Mutational analysis of a minibinder against a Hahella DUF4288 protein

The target was a DUF4288 domain-containing protein from Hahella.

Target sequence: MKIFWVIDTKVTALEGCGLSDDGSTYIFGRTVVPASTEEEAVSALKAHFDQGRIQLEEVISVVAYDEGDWSSDRHLLSKAYRLAKATNDIRSAAFISERSRDYTERKQQGLLDEEK

Starting minibinder of 63 residues: PRRILIRKDKDGNTYVIVVTERGNTLIVTIFGYDKNGEIFGYIYFEIFKEKDPFLDEIIDQVL

Folding the sequences together gives this model.
């Protein structure tokens, strides 16, 4: 039986990587990885990122898709999950820059002007 | 082939959406600019054309 692991990561883009530069040091990604165990999933993800010139800085969390609560997901997880299941392959949801994440936090805290 | 789309939200932010087609995949990068023109981040994702038929809807979901 195959488990689809949802892995949240902090990464950096190496030279030649397809990720864009907006002045952020770190980029955050959520990736679905089919594997039998958590350890296999993390190892496969690291290899996948290495091939794409993405440096894995930190594994933030590893949760089996069926065991997680994804009601707050803003990373397109359901899309990545459907593709991972359909292809039996590693599929990343959206990558978001550190600055994009910080902006979202300020917006949710009401620190952006909404009326004049 | 590459397309550039522009979207604005109610807060005055401008989103520059760059869509690059590579085979059956669309590579999408969205750059956010605030109402003063300052970049505040980006979002990157991939869409498989035969599996994800509603590009505009997906863009709306991430913005």
């Amino acid at each position: 039986m195959k488990i689809f692991w949802v892995i949240d990561t902090k990464v950096t883009a190496l030279e030649g990587c397809g990720l864009s530069d907006d002045g952020s040091t770190y980029i955050f990604g959520r990736t679905v990885v089919p594997a039998s165990t958590e350890e296999e999933a993390v190892s496969a993800l690291k290899a996948h990122f290495d091939q794409g010139r993405i440096q894995l800085e930190e594994v933030i969390s590893v949760v089996a898709y069926d065991e997680g609560d994804w009601s707050s997901d803003r990373h397109l997880l359901s899309k990545a999950y459907r593709l991972a299941k359909a292809t039996n392959d590693i599929r990343s949801a959206a990558f978001i820059s550190e600055r994009s994440r910080d902006y979202t936090e300020r917006k949710q805290q009401g620190l952006l002007d909404e009326e004049k | 082939p590459r397309r550039i789309l522009i979207r604005k939200d109610k807060d005055g932010n401008t989103y520059v959406i760059v869509v690059t087609e590579r085979g059956n995949t669309l590579i999408v990068t969205i750059f956010g600019y605030d109402k003063n023109g300052e970049i505040f981040g980006y979002i990157y994702f991939e869409i498989f054309k035969e599996k994800d038929p509603f590009l505009d809807e997906i863009i709306d979901q991430v913005l």

All structures and effects on binding described here were computed rather than measured.

1. The first variant carried I39V, in a binder loop where the isoleucine lay against target D22 and formed a backbone hydrogen bond with target R99. Given this mutation, the model expected essentially unaltered binding. Valine kept both interactions, which suggested that the extra carbon of isoleucine contributed little. The starting design remained the parent, the design on which the next variant was built.

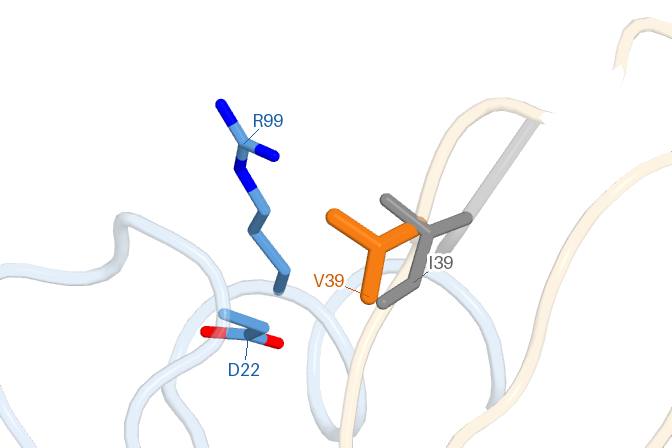
Binder mutation I39V beside target D22 and R99, with the old side chain in gray, the new one in orange and target residues in blue. Dashes in these pictures mark polar contacts in a single prediction; the discussion ignores those that don't recur across predictions.

2. I58Y replaced an isoleucine in the binder's first helix that rested on target L76. Compared with the parent, the variant was predicted to have higher affinity, and it became the new parent. The tyrosine touched both L76 and K79 of the target and hydrogen bonded to its R82. Binder G41 and Y42 gained backbone hydrogen bonds to target D22 and S100, respectively, while binder D52 lost its salt bridge to K79. The longer aromatic side chain probably helped by extending a nonpolar contact while offering a polar tip.

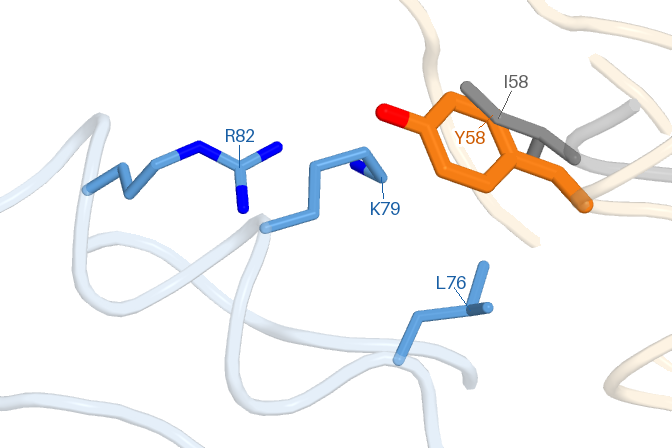
Binder mutation I58Y with target L76, K79 and R82.

3. Y44F removed the hydroxyl from a tyrosine in the binder's fourth strand, which packed against target L19 and F95 and paired with the backbone of F95. In the prediction, this mutant looked neither better nor worse, and it was not retained. Phenylalanine reproduced the same contacts, so the ring and backbone appeared sufficient for this hydrophobic patch.

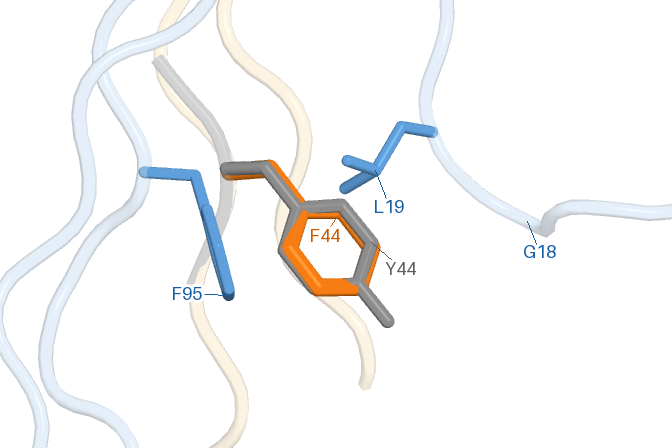
Binder mutation Y44F with target G18, L19 and F95.

4. Q61S shortened a glutamine in the first helix that leaned on target L76. According to the model, recognition of the target was probably left intact, and the parent was kept. Serine only grazed target R74 and L76, implying that the glutamine's contact was a minor one.

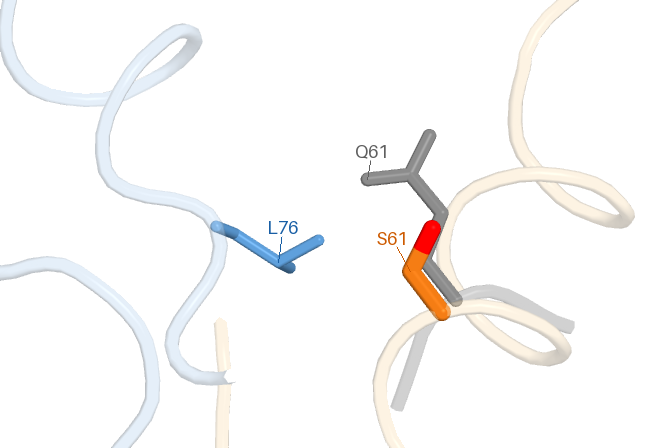
Binder mutation Q61S next to target L76.

5. V62Q altered the next helical residue, a valine that also contacted target L76. With this mutation, binding was expected to diminish, and valine was retained. The variant could not be placed on the target with confidence, so its contacts offered no explanation. One possibility was that a longer, polar amide suited the leucine surface less well than a compact hydrocarbon side chain.

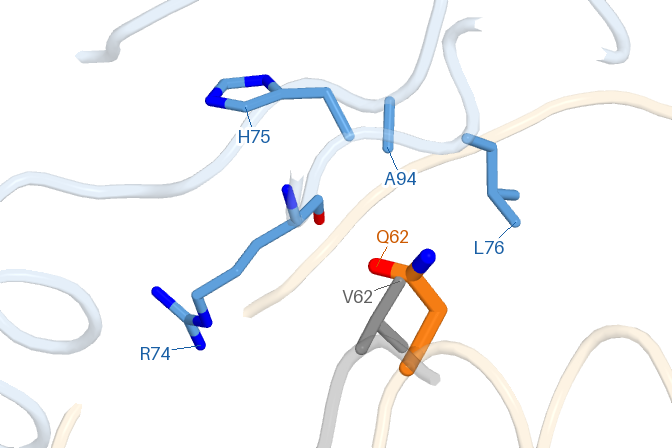
Binder mutation V62Q with target R74, H75, L76 and A94.

6. D11N neutralized a binder loop aspartate that made only marginal contact with target Y103 in the parent. The variant was predicted to preserve the parent's affinity and was not carried forward. Asparagine formed a hydrogen bond to Y103, while binder F40 lost its backbone pairing with target S100. The gain and the loss may have offset each other.

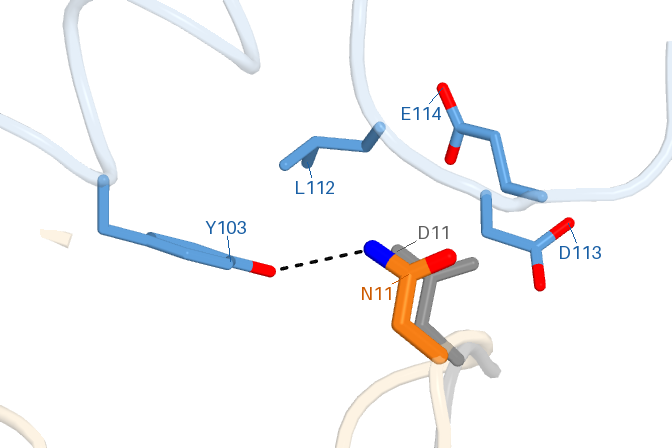
Binder mutation D11N with target Y103, L112, D113 and E114.

7. K51M substituted methionine for a binder loop lysine that had no persistent contact with the target. As modelled, the mutant looked like a step backward, and it was set aside. No reliable arrangement of the complex emerged, leaving the cause unexplained. Exchanging the positive charge for a nonpolar group was evidently of no help here.

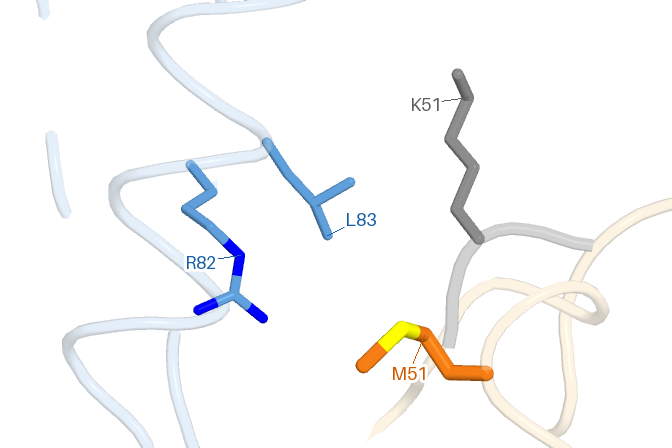
Binder mutation K51M near target R82 and L83, with the variant superimposed on the parent's pose.

8. D11Y placed an aromatic ring at the loop position where aspartate brushed target Y103. By the model's account, this probably enhanced recognition of the target, and the variant became the parent. The tyrosine lay against target K107, L112, D113 and E114, and binder N13 gained packing against Y103. Because the neutral asparagine had made no clear difference, the benefit seemed to come from the reach and broad surface of the ring more than from removal of the charge.

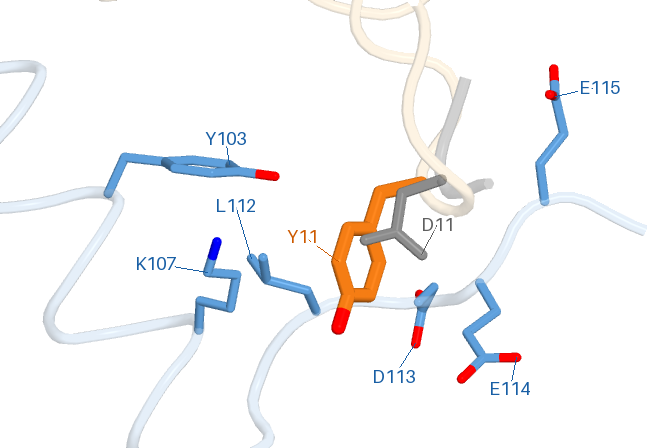
Binder mutation D11Y with target Y103, K107 and L112 to E115.

9. K51E reversed the charge of the loop lysine, which still lacked a stable partner on the target. Given this reversal, the model expected improved binding, and the mutation was carried forward. The glutamate formed salt bridges with target K79 and R82. Taken together with the methionine variant, this suggested that the basic patch on the target rewarded an acidic partner, and that simply removing the lysine was not enough.

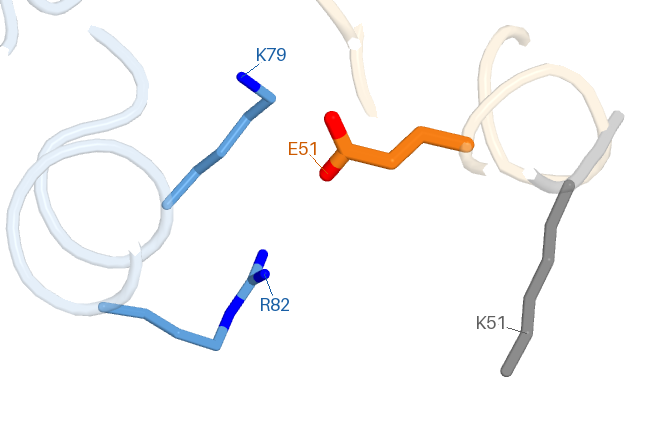
Binder mutation K51E with target K79 and R82, with the previous binder superimposed on the new pose.

10. G41R introduced a long side chain into the fourth strand, where glycine had only skimmed target D22, S97, R99 and S100. Relative to the parent, affinity was predicted to rise, and the variant took its place. The arginine packed against target S100 and Y103, hydrogen bonded to T104 and made a backbone hydrogen bond to D22, although binder Y11 lost contact with target K107. The arginine probably filled space left empty by glycine, laying its stem along the target helix and presenting a polar end to it.

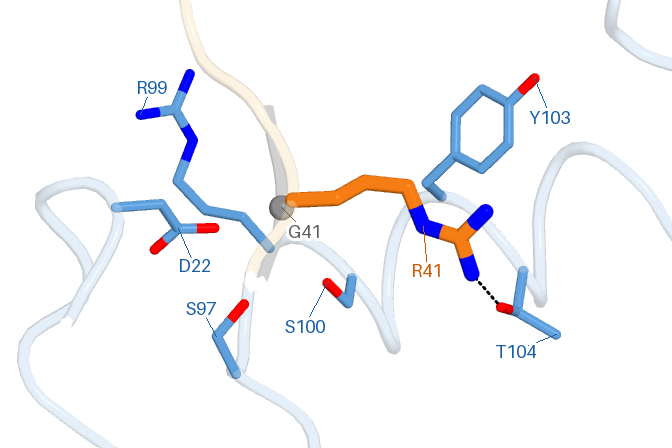
Binder mutation G41R with target D22, S97, R99, S100, Y103 and T104.

11. I43G removed a fourth-strand side chain that sat against target I96. On balance, the modelled mutant looked equivalent to the parent, which was kept. Glycine made only slight contact with target F95, and the backbone hydrogen bonds from binder Y42 to target S100 and from binder E46 to target K79 disappeared. Meanwhile binder R41 gained hydrogen bonds to S100 and binder Y11 returned to target K107, changes that may have compensated.

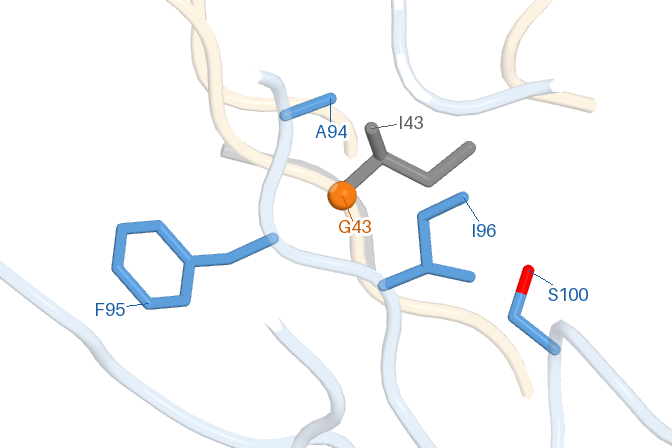
Binder mutation I43G with target A94, F95, I96 and S100.

12. Y15R replaced a tyrosine in the binder's second strand that scarcely reached target Y103. According to the model, the mutation probably impaired recognition severely, and it was rejected. The arginine found no lasting contact. Binder K10 lost both its salt bridge to target E114 and its backbone pairing with target E115, and binder Y11 parted from target D113. The tyrosine's own contact seemed too small to explain so large an effect, so it may have acted by supporting the binder loop that carried K10 and Y11.

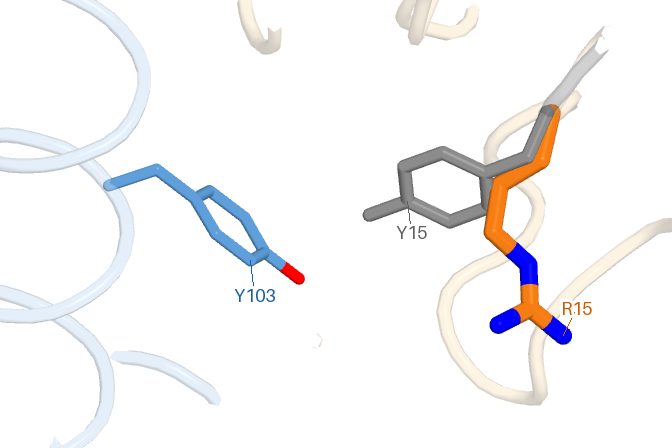
Binder mutation Y15R next to target Y103.

13. Y42K changed a fourth-strand tyrosine that nestled against target L19, S20, D21, D22 and S97. The tyrosine also hydrogen bonded to the backbone of S20, and its own backbone bonded to target D22, S97 and S100. With lysine in its place, the model expected greatly diminished binding, and the parent was retained. Lysine preserved the hydrogen bonds and some of the packing, but no longer lay against D21 or S97. A flexible chain was probably a poor substitute for the flat, rigid ring, even with a positive charge near two aspartates.

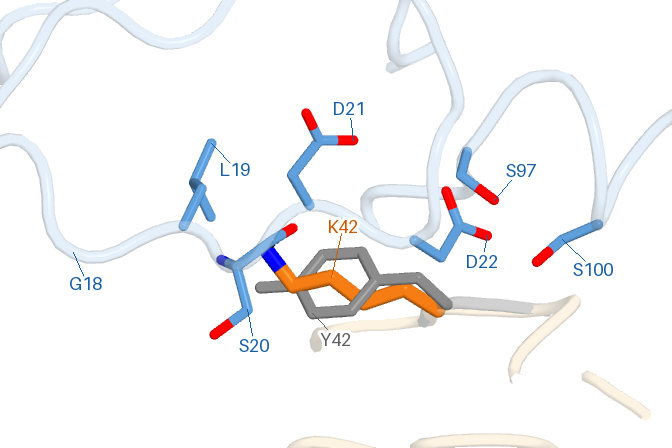
Binder mutation Y42K with target G18 to D22, S97 and S100.

14. T29E lengthened a residue in the binder's third strand, where threonine had no consistent contact with the target. Compared with the parent, the variant was predicted to gain affinity, and it was adopted. The glutamate only just reached target G18 and S20. Binder R41 gained a hydrogen bond to target S100, whereas binder Y42 lost its backbone bond to that residue and its packing against target S97. These mixed changes did not clearly account for the improvement.

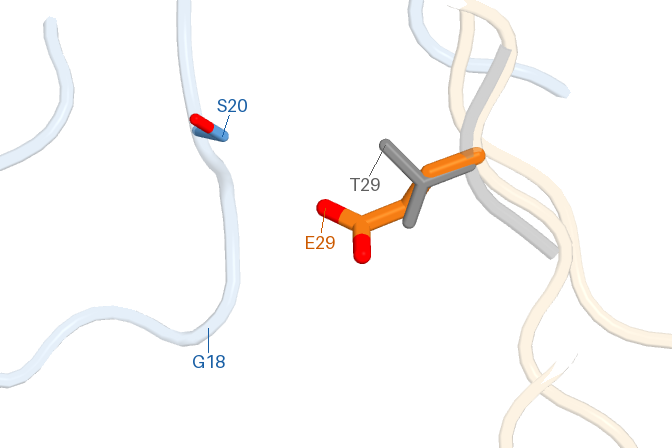
Binder mutation T29E with target G18 and S20.

15. F31I exchanged a third-strand phenylalanine, which rested against target S20, for a smaller branched residue. In the computed comparison, the mutant looked like a setback, and phenylalanine was kept. Isoleucine made no sustained contact with the target, and target S100 traded its hydrogen bond with binder R41 for one with the backbone of binder Y42. The reach of the ring probably mattered more than hydrophobicity alone.

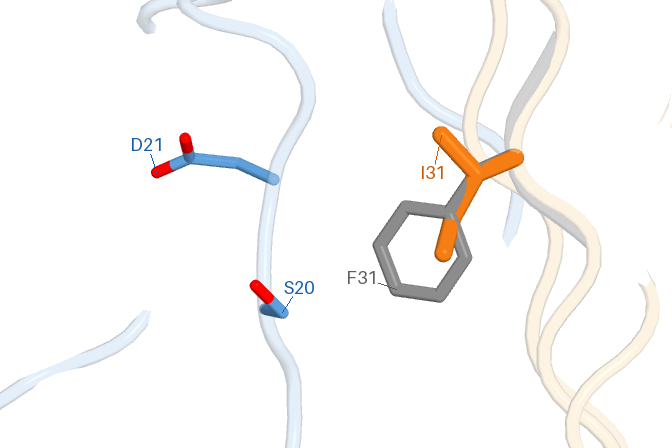
Binder mutation F31I with target S20 and D21.

16. F48K put a charged residue in place of a fourth-strand phenylalanine that contacted target L83. Per the model, recognition probably remained intact, and the parent was unchanged. Lysine touched L83 only lightly, and target S100 again switched its hydrogen bond from binder R41 to binder Y42. The aromatic contact with L83 therefore appeared dispensable.

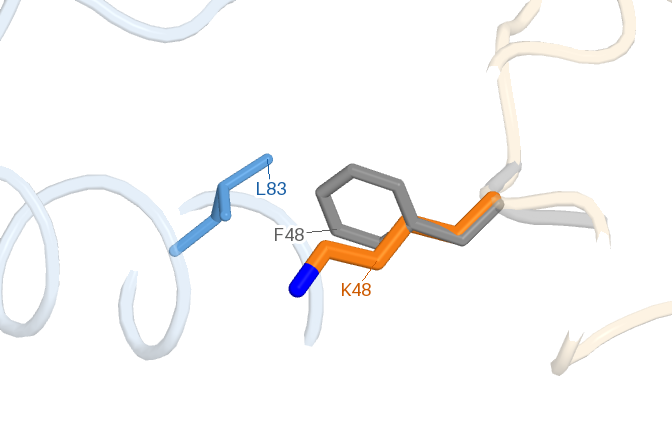
Binder mutation F48K next to target L83.

17. Y11K replaced the loop tyrosine that lay along target L112, D113 and E114. Given this mutation, binding was expected to weaken, and the tyrosine stayed. The new lysine held no steady contact, the binder shifted on the target, and binder K10 lost its interactions with target E114 and E115. A new hydrogen bond from binder E29 to target S20 and a salt bridge from binder R41 to target E98 did not make up the difference. The ring probably secured this target loop in a way that a complementary charge alone could not.

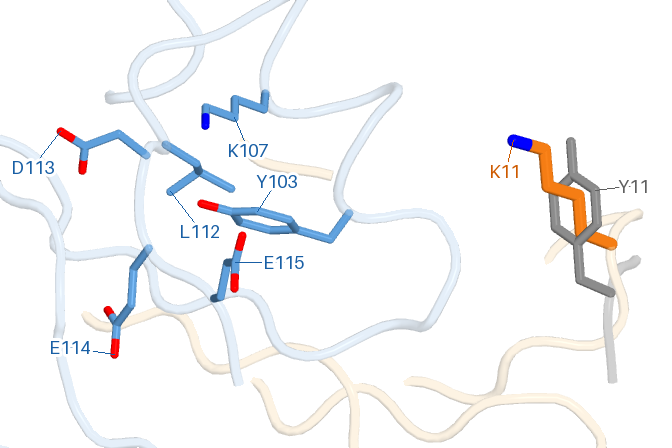
Binder mutation Y11K with target Y103, K107 and L112 to E115.

18. E46R reversed the charge of a fourth-strand glutamate whose backbone hydrogen bonded to target K79. The variant was predicted to match the parent's affinity and was not adopted. The arginine made only glancing contact with K79, suggesting that neither the acidic side chain nor that hydrogen bond was essential.

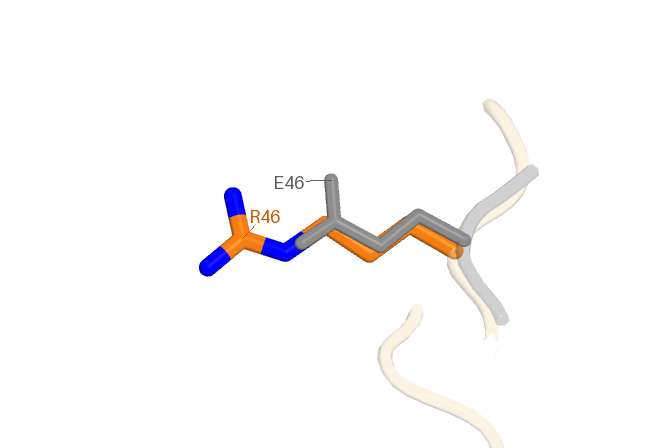
Binder mutation E46R, with no target residue close enough to be drawn.

The best design overall was variant 14, which carried D11Y/T29E/G41R/K51E/I58Y. It was predicted to bind far better than the starting design, and its interface was modelled with confidence.

Final sequence: PRRILIRKDKYGNTYVIVVTERGNTLIVEIFGYDKNGEIFRYIYFEIFKEEDPFLDEYIDQVL

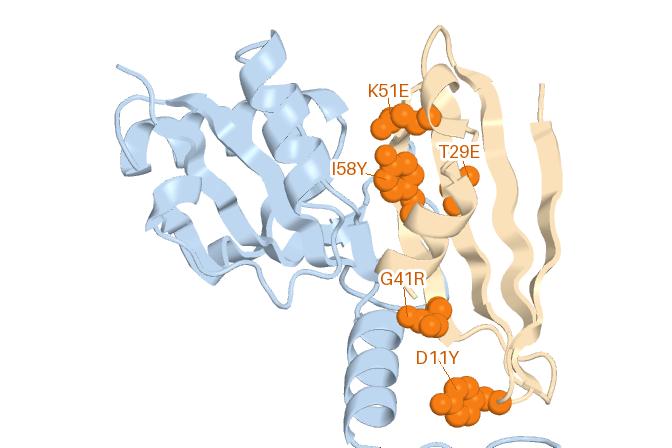
The final complex, with the target in pale blue, the binder in pale orange and the side chains that differ from the start as orange spheres.

Taken together, the predictions favored a binder whose fourth strand paired with the target strand, through backbone hydrogen bonds from binder Y42 and Y44 to target S97 and F95. Along this binder strand they favored tyrosine at 42 against the target loop from S20 to D22, either tyrosine or phenylalanine at 44, and arginine at 41 reaching target S100, Y103 and T104. On the third strand, phenylalanine was preferred at 31, against target S20, and glutamate at 29, for reasons that remained unclear.

Two further patches completed the predicted interface. The target loop from L112 to E115 was best met by tyrosine at binder position 11, accompanied by binder K10 and apparently supported by binder Y15. The region around target L76 and K79 favored a binder with tyrosine at 58, nonpolar valine at 62 and an acidic residue at 51. In the final model, binder E51 and Y58 both still engaged K79, although their bonds to target R82 did not persist.

The substitutions tested singly at binder positions 39, 43, 46, 48 and 61 were predicted to make little difference. The predictions argued most strongly against replacing binder Y15 or Y42 with a flexible basic residue, and they also disfavored lysine at 11, isoleucine at 31, methionine at 51 and glutamine at 62.